The binder covers a patch of helices and loops on a bacterial Rrf2 family transcriptional regulator, where acidic and basic side chains lie among a few hydrophobic ones. It is an antibody Fv, with each chain numbered sequentially. Its residues are marked heavy or light, and unmarked residues belong to the target. None of these designs has been made or assayed, so all structures and outcomes are predictions.

Target: MKLITRNTDYAMRALCYIARQTKESVSAAEMVAALKIPRPFLRKILQILSGEGLLKSTKGQGGGFSLSSPKEKIFLTDLIRIFQSTIQLNECIFKKKICPNRSTCALKKEIDGIEQEVLGRLGRINIASLLKNGKAVSTRDKK

Starting design: VH: DVQLQESGPSLVKPSQTLSLTCSVTGDSITRQWWSWIRKFPGNRLEYMGYVDAKGRAYYNPSLKSRISITRDTSKNQYYLDLNSVTTEDTATYYCANDSFDYWGQGTLVTVSA VL: DIVLTQSPATLSVTPGNSVSLSCRASQSVDDLLHWYQQKSHESPRLLIKYANKLESGIPSRFSGSGSGTDFTLSINSVETEDFGMYFCQQSEGRTATFGGGTKLEIK

Each step mutates the parent, the best design so far, and only an improvement replaces it.

## Step 1: Light 50

Light Tyr50, which lies against Glu72 and hydrogen-bonds to it, goes to Phe. The predicted hold on the target is looser than the parent's. No reliable pose emerges, but Phe lacks the hydroxyl, so losing that bond is a plausible cause.

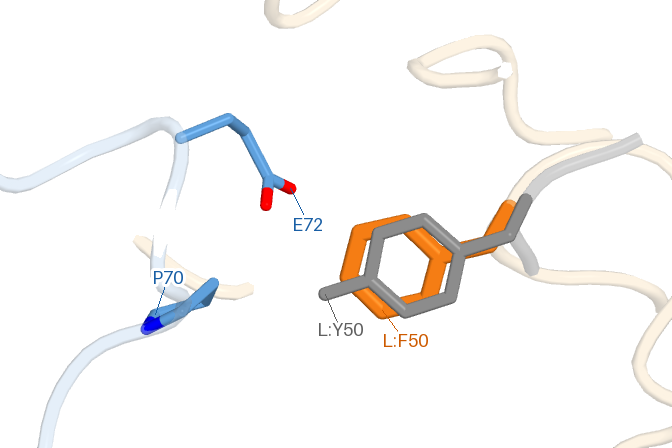
Light Tyr50 to Phe near Pro70 and Glu72, with the old side chain gray, the new one orange and target residues blue. The close-ups each come from a single predicted structure, whose polar contacts are dashed; some don't hold up in repeat predictions, and the text doesn't count them.

## Step 2: Heavy 99 and light 93

Heavy Ser99, resting on Pro70, goes to Asp, and light Gly93, grazing Phe75, goes to Arg. The computed result is a setback. Both add charge beside nonpolar residues, but without a dependable model neither can be singled out.

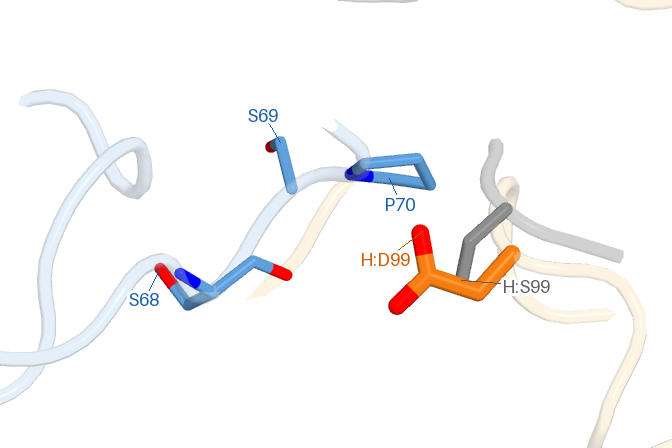
Heavy Ser99 to Asp near Ser68, Ser69 and Pro70.

## Step 3: Heavy 31 and 57

Heavy Arg31, which brushes Gly53 and Ser68, goes to Asn, and heavy Ala57, with no lasting contact, goes to Thr. Predicted affinity is compromised. The pose is uncertain, and such sparse original contacts explain little.

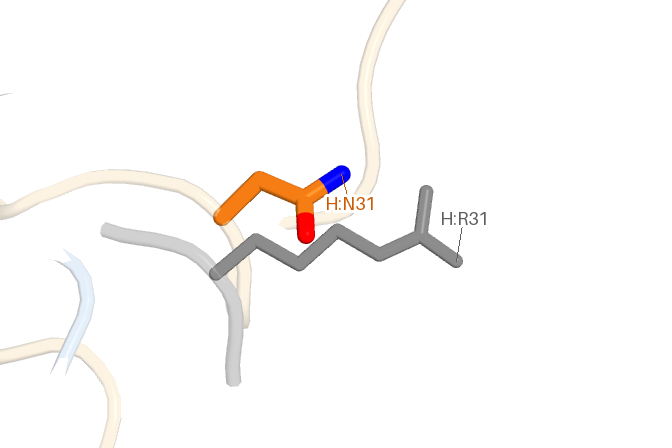
Heavy Arg31 to Asn, with no target residue close enough to draw.

## Step 4: Heavy 56 and light 50

Heavy Arg56 to Asn replaces a residue that salt-bridges Glu52 and lies against the like-charged Arg81. Light Tyr50 to Arg replaces the ring bonded to Glu72. This variant likely binds more loosely, the prediction says, and its placement is unclear. Two established contacts are disturbed, and either could matter.

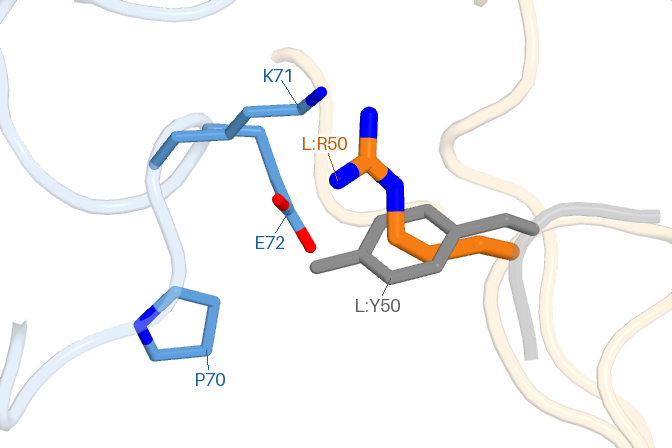
Light Tyr50 to Arg near Pro70, Lys71 and Glu72.

## Step 5: Heavy 31

Heavy Arg31, at the fringe by Gly53 and Ser68, goes to Ile. For binding, the mutation is predicted to be detrimental. There is no trustworthy pose to inspect, though a branched hydrophobic residue may suit this edge poorly.

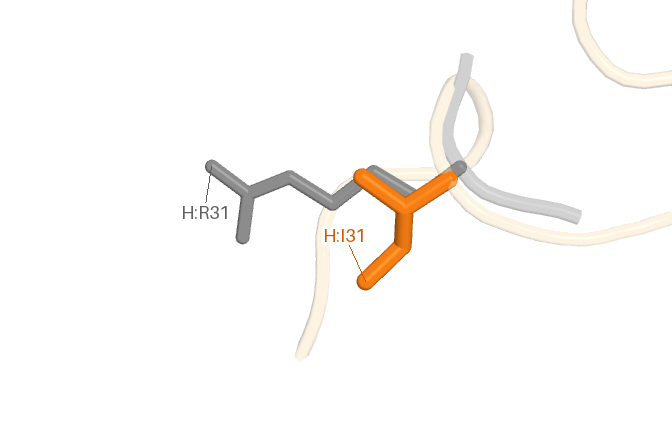
Heavy Arg31 to Ile, with no target residue within drawing range.

## Step 6: Light 93

Light Gly93 to Phe puts a ring in CDR-L3 where the parent only skims Phe75. The modelled hold is far firmer, and this becomes the parent. The ring settles against Arg124, while light Arg94 loses its hydrogen bond to Thr77. Aromatic faces pack well on arginine's long, flat-tipped side chain, and this added surface probably outweighs the lost bond.

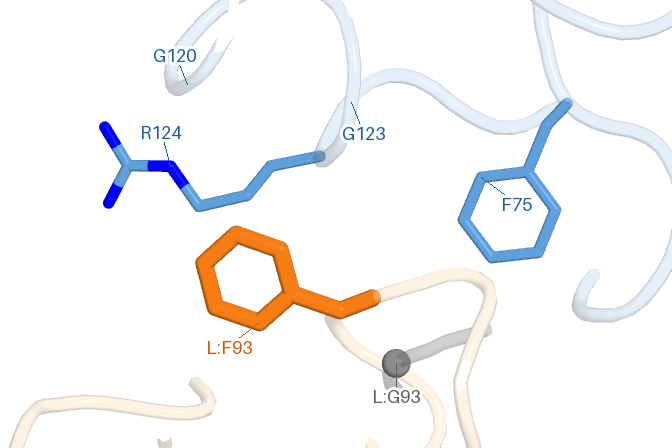
Light Gly93 to Phe near Phe75, Gly120, Gly123 and Arg124.

## Step 7: Heavy 32

Heavy Gln32, in CDR-H1 with no consistent target contact, goes to Tyr. The prediction is a large setback. No pose can be trusted, and the contacts offer no explanation.

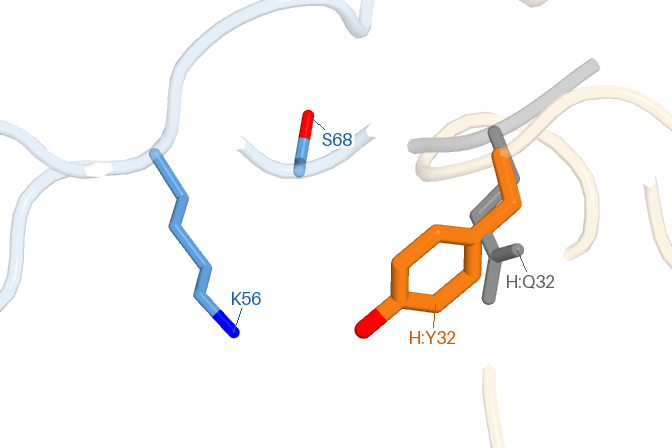
Heavy Gln32 to Tyr near Lys56 and Ser68.

## Step 8: Heavy 32 and 52

Heavy Gln32 to Tyr now comes with heavy Asp52 to Gln. That aspartate salt-bridges Arg81 but sits near the like-charged Glu52. Computed affinity is compromised, though less than with the tyrosine alone.

Heavy Tyr32 grazes Lys56 and Ser68, and heavy Gln52 hydrogen-bonds to both Asp78 and Arg81. An amide can donate to an acid and accept from a base, which may be why it softens the loss.

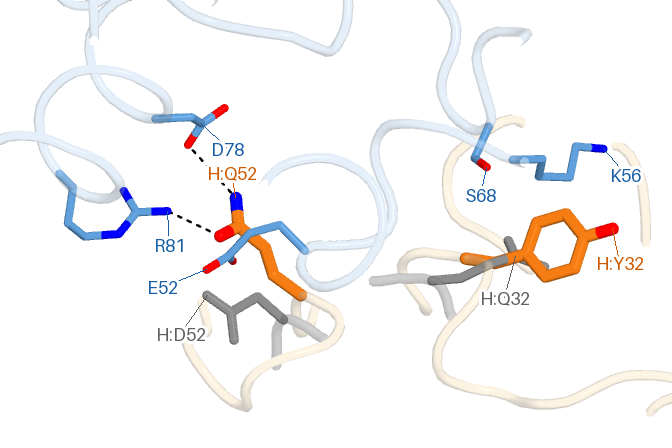
Heavy Asp52 to Gln and Gln32 to Tyr near Glu52, Lys56, Ser68, Asp78 and Arg81.

## Step 9: Heavy 32 and light 93

Heavy Gln32, clear of the target, goes to Tyr, while light Phe93, lying on Arg124, returns to Gly. Binding is expected to be far looser. The tyrosine meets Ser68, but the glycine only brushes Phe75. Each change is unfavorable in an earlier comparison, so both may contribute.

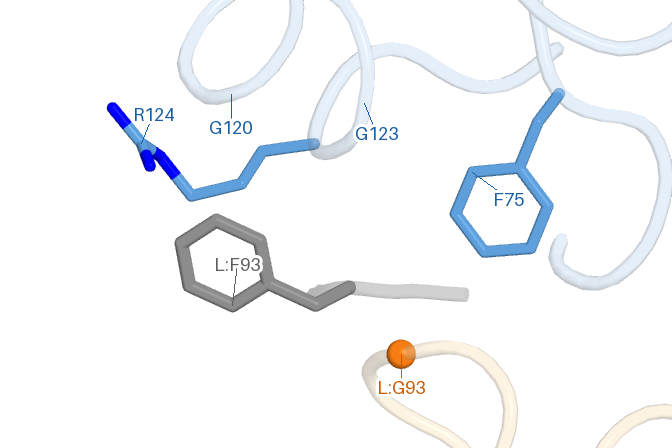
Light Phe93 to Gly near Phe75, Gly120, Gly123 and Arg124.

## Step 10: Heavy 32 and 56

Heavy Gln32 to Tyr is paired with heavy Arg56 to Gln. The first site has no regular partner, while the second touches Glu52 and Arg81. In the calculation, the pair is strongly detrimental and yields no convincing pose. Since the tyrosine alone does similar harm, this says little about glutamine at heavy 56.

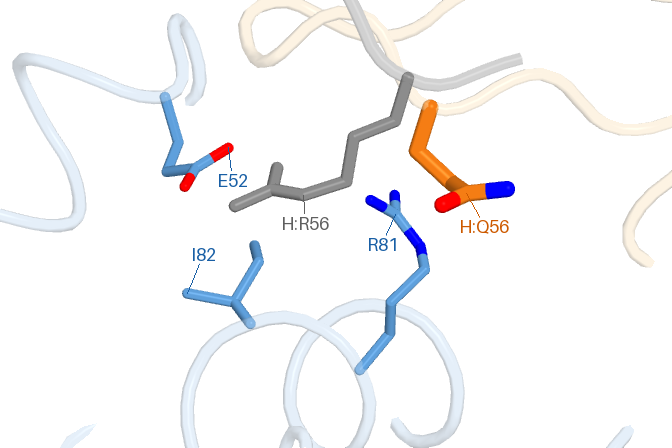
Heavy Arg56 to Gln near Glu52, Arg81 and Ile82.

## Step 11: Light 93 and 96

Light Phe93 to Gly takes the ring off Arg124, and light Ala96 to Ser alters a marginal contact with Lys73. The predicted hold is much looser. The serine remains marginal, and the glycine merely skims Glu72 and Phe75. Given step 6, the missing ring is the likelier cause.

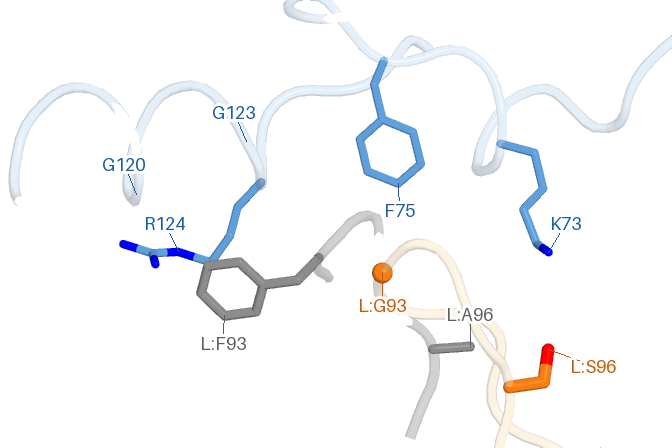
Light Phe93 to Gly and Ala96 to Ser near Lys73, Phe75 and Arg124.

## Step 12: Heavy 52 and light 31

Heavy Asp52, the salt-bridge partner of Arg81, goes to Ser, and light Asp31, just reaching Lys132, goes to Arg. Together they are a major predicted setback, with no settled pose. Serine may be too short to engage Arg81, and arginine may repel Lys132, but the effects cannot be separated.

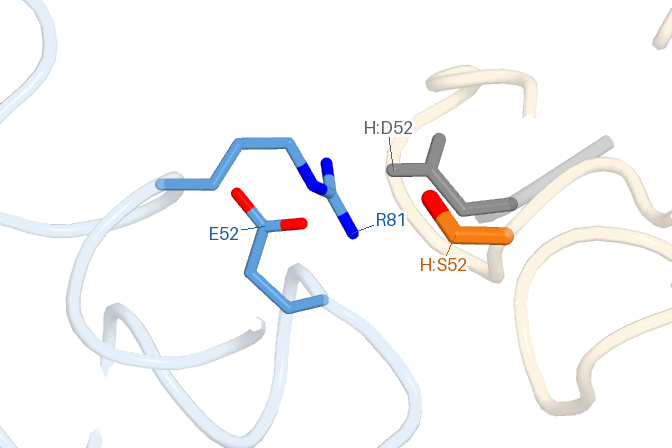
Heavy Asp52 to Ser near Glu52 and Arg81.

## Step 13: Heavy 33

Heavy Trp33 goes to Tyr. Its indole hydrogen-bonds to the Glu52 backbone and presses on Leu54 and Asp78. Modelled affinity is severely compromised.

The binder shifts, and the tyrosine bonds to Ser69 and lies against Pro70 and Lys73. Heavy Asp52 loses its salt bridge to Arg81. New contacts apparently cannot replace the indole's combination of broad surface and a well-placed donor.

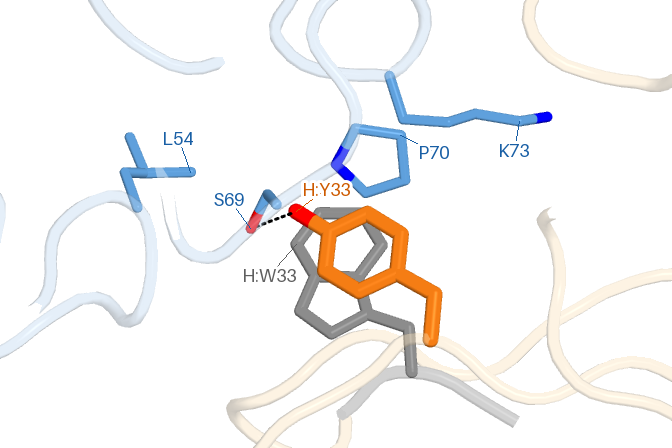
Heavy Trp33 to Tyr near Leu54, Ser69, Pro70 and Lys73.

## Step 14: Heavy 56 and light 91

Heavy Arg56, between Glu52 and Arg81, goes to Tyr. Light Ser91, which touches Glu72 and bonds through its backbone to Asn126, goes to His. The variant is expected to bind more tightly and becomes the parent.

In a shifted pose, the histidine fits against Pro70, Glu72 and Lys73 and hydrogen-bonds to Glu72. The tyrosine rests on Arg81 without charge repulsion, and heavy Lys54 takes over the salt bridge to Glu52. Either mutation could supply the gain. Meanwhile, heavy Asp52 loses Arg81 and ends up near the like-charged Asp78.

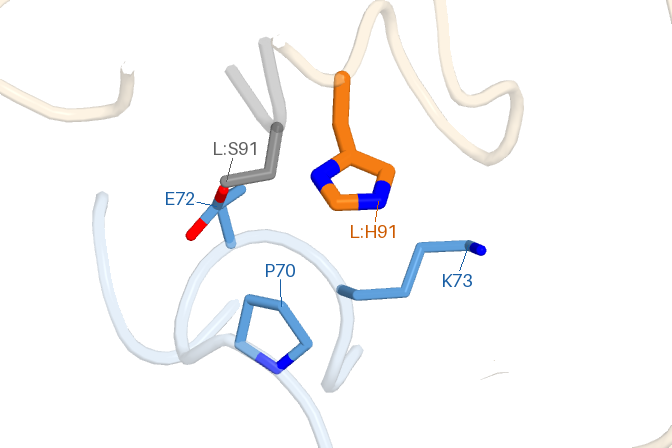
Light Ser91 to His near Pro70, Glu72 and Lys73.

## Step 15: Heavy 52 and 56

Heavy Asp52, now beside Asp78, and heavy Tyr56, lying on Arg81, both go to Gln. The pair is predicted to benefit binding and is carried forward.

Heavy Gln52 bridges Asp78 and Arg81 with hydrogen bonds, and heavy Gln56 keeps the packing on Arg81, although heavy Lys54 loses its salt bridge. Trading repulsion for two bonds is a likely reason, consistent with step 8, but neither mutation is isolated here.

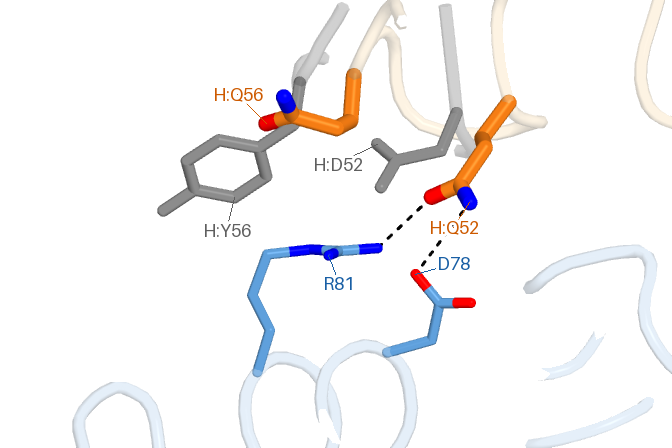
Heavy Asp52 to Gln and Tyr56 to Gln near Asp78 and Arg81.

## Step 16: Heavy 32 and 99

Heavy Gln32, now brushing Gly53, goes to Tyr, and heavy Ser99, grazing Ser68 and Pro70, goes to Gly. The computed hold is neither firmer nor looser, so the parent stays. The tyrosine lies against Lys56 and Ser68, while the glycine remains peripheral. The altered parent or the glycine may accommodate the ring, but its extra contacts bring no net gain.

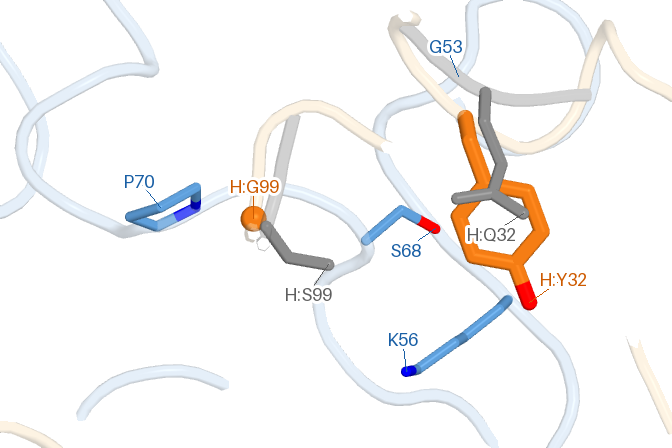
Heavy Gln32 to Tyr and Ser99 to Gly near Gly53, Lys56, Ser68 and Pro70.

## Step 17: Heavy 31

Heavy Arg31, only just touching Gly53, goes to Asn. The change is predicted to be neutral and is not kept. Its backbone gains a hydrogen bond to Ser68 while heavy Tyr58 loses one to Arg81, so the two may cancel.

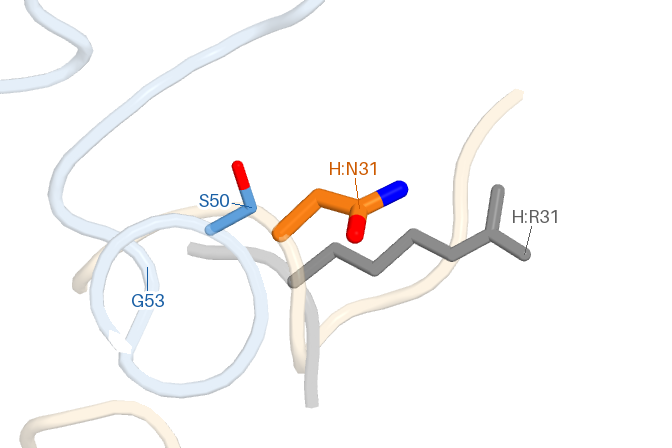
Heavy Arg31 to Asn near Ser50 and Gly53.

## What the target wants

The best design comes from step 15, with a confidently modelled interface and far better predicted binding than the start. It carries heavy Asp52 to Gln, heavy Arg56 to Gln, light Ser91 to His and light Gly93 to Phe.

Final design: VH: DVQLQESGPSLVKPSQTLSLTCSVTGDSITRQWWSWIRKFPGNRLEYMGYVQAKGQAYYNPSLKSRISITRDTSKNQYYLDLNSVTTEDTATYYCANDSFDYWGQGTLVTVSA VL: DIVLTQSPATLSVTPGNSVSLSCRASQSVDDLLHWYQQKSHESPRLLIKYANKLESGIPSRFSGSGSGTDFTLSINSVETEDFGMYFCQQHEFRTATFGGGTKLEIK

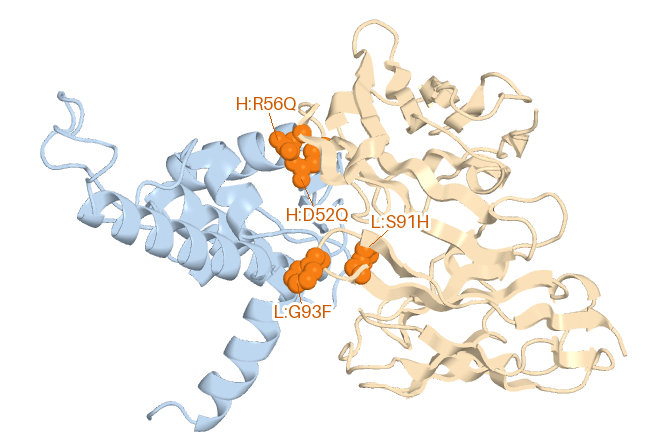
The final complex, with the target pale blue, the binder pale orange and the mutated side chains as orange spheres.

The predictions most clearly favor an aromatic ring at light 93, against Phe75 and Arg124, and tryptophan at heavy 33, on Leu54 and the Glu52 backbone. Around Glu72 they favor rings that can hydrogen-bond, light Tyr50 and His91. At Asp78 and Arg81 they favor neutral polar residues, heavy Gln52 and Gln56. Those at light 91 and heavy 52 and 56 were gained in pairs, so individual credit is less certain. Salt bridges persist from heavy Asp98 to Lys73, light Asp30 to Lys132 and light Arg94 to Asp78, though these residues were never mutated.

The predictions argue against shrinking light 93 or heavy 33, removing the hydroxyl at light 50, and probably placing like charges together. Hydrophobic or aromatic replacements at heavy 31 and 32 are at best neutral, even when they add contacts.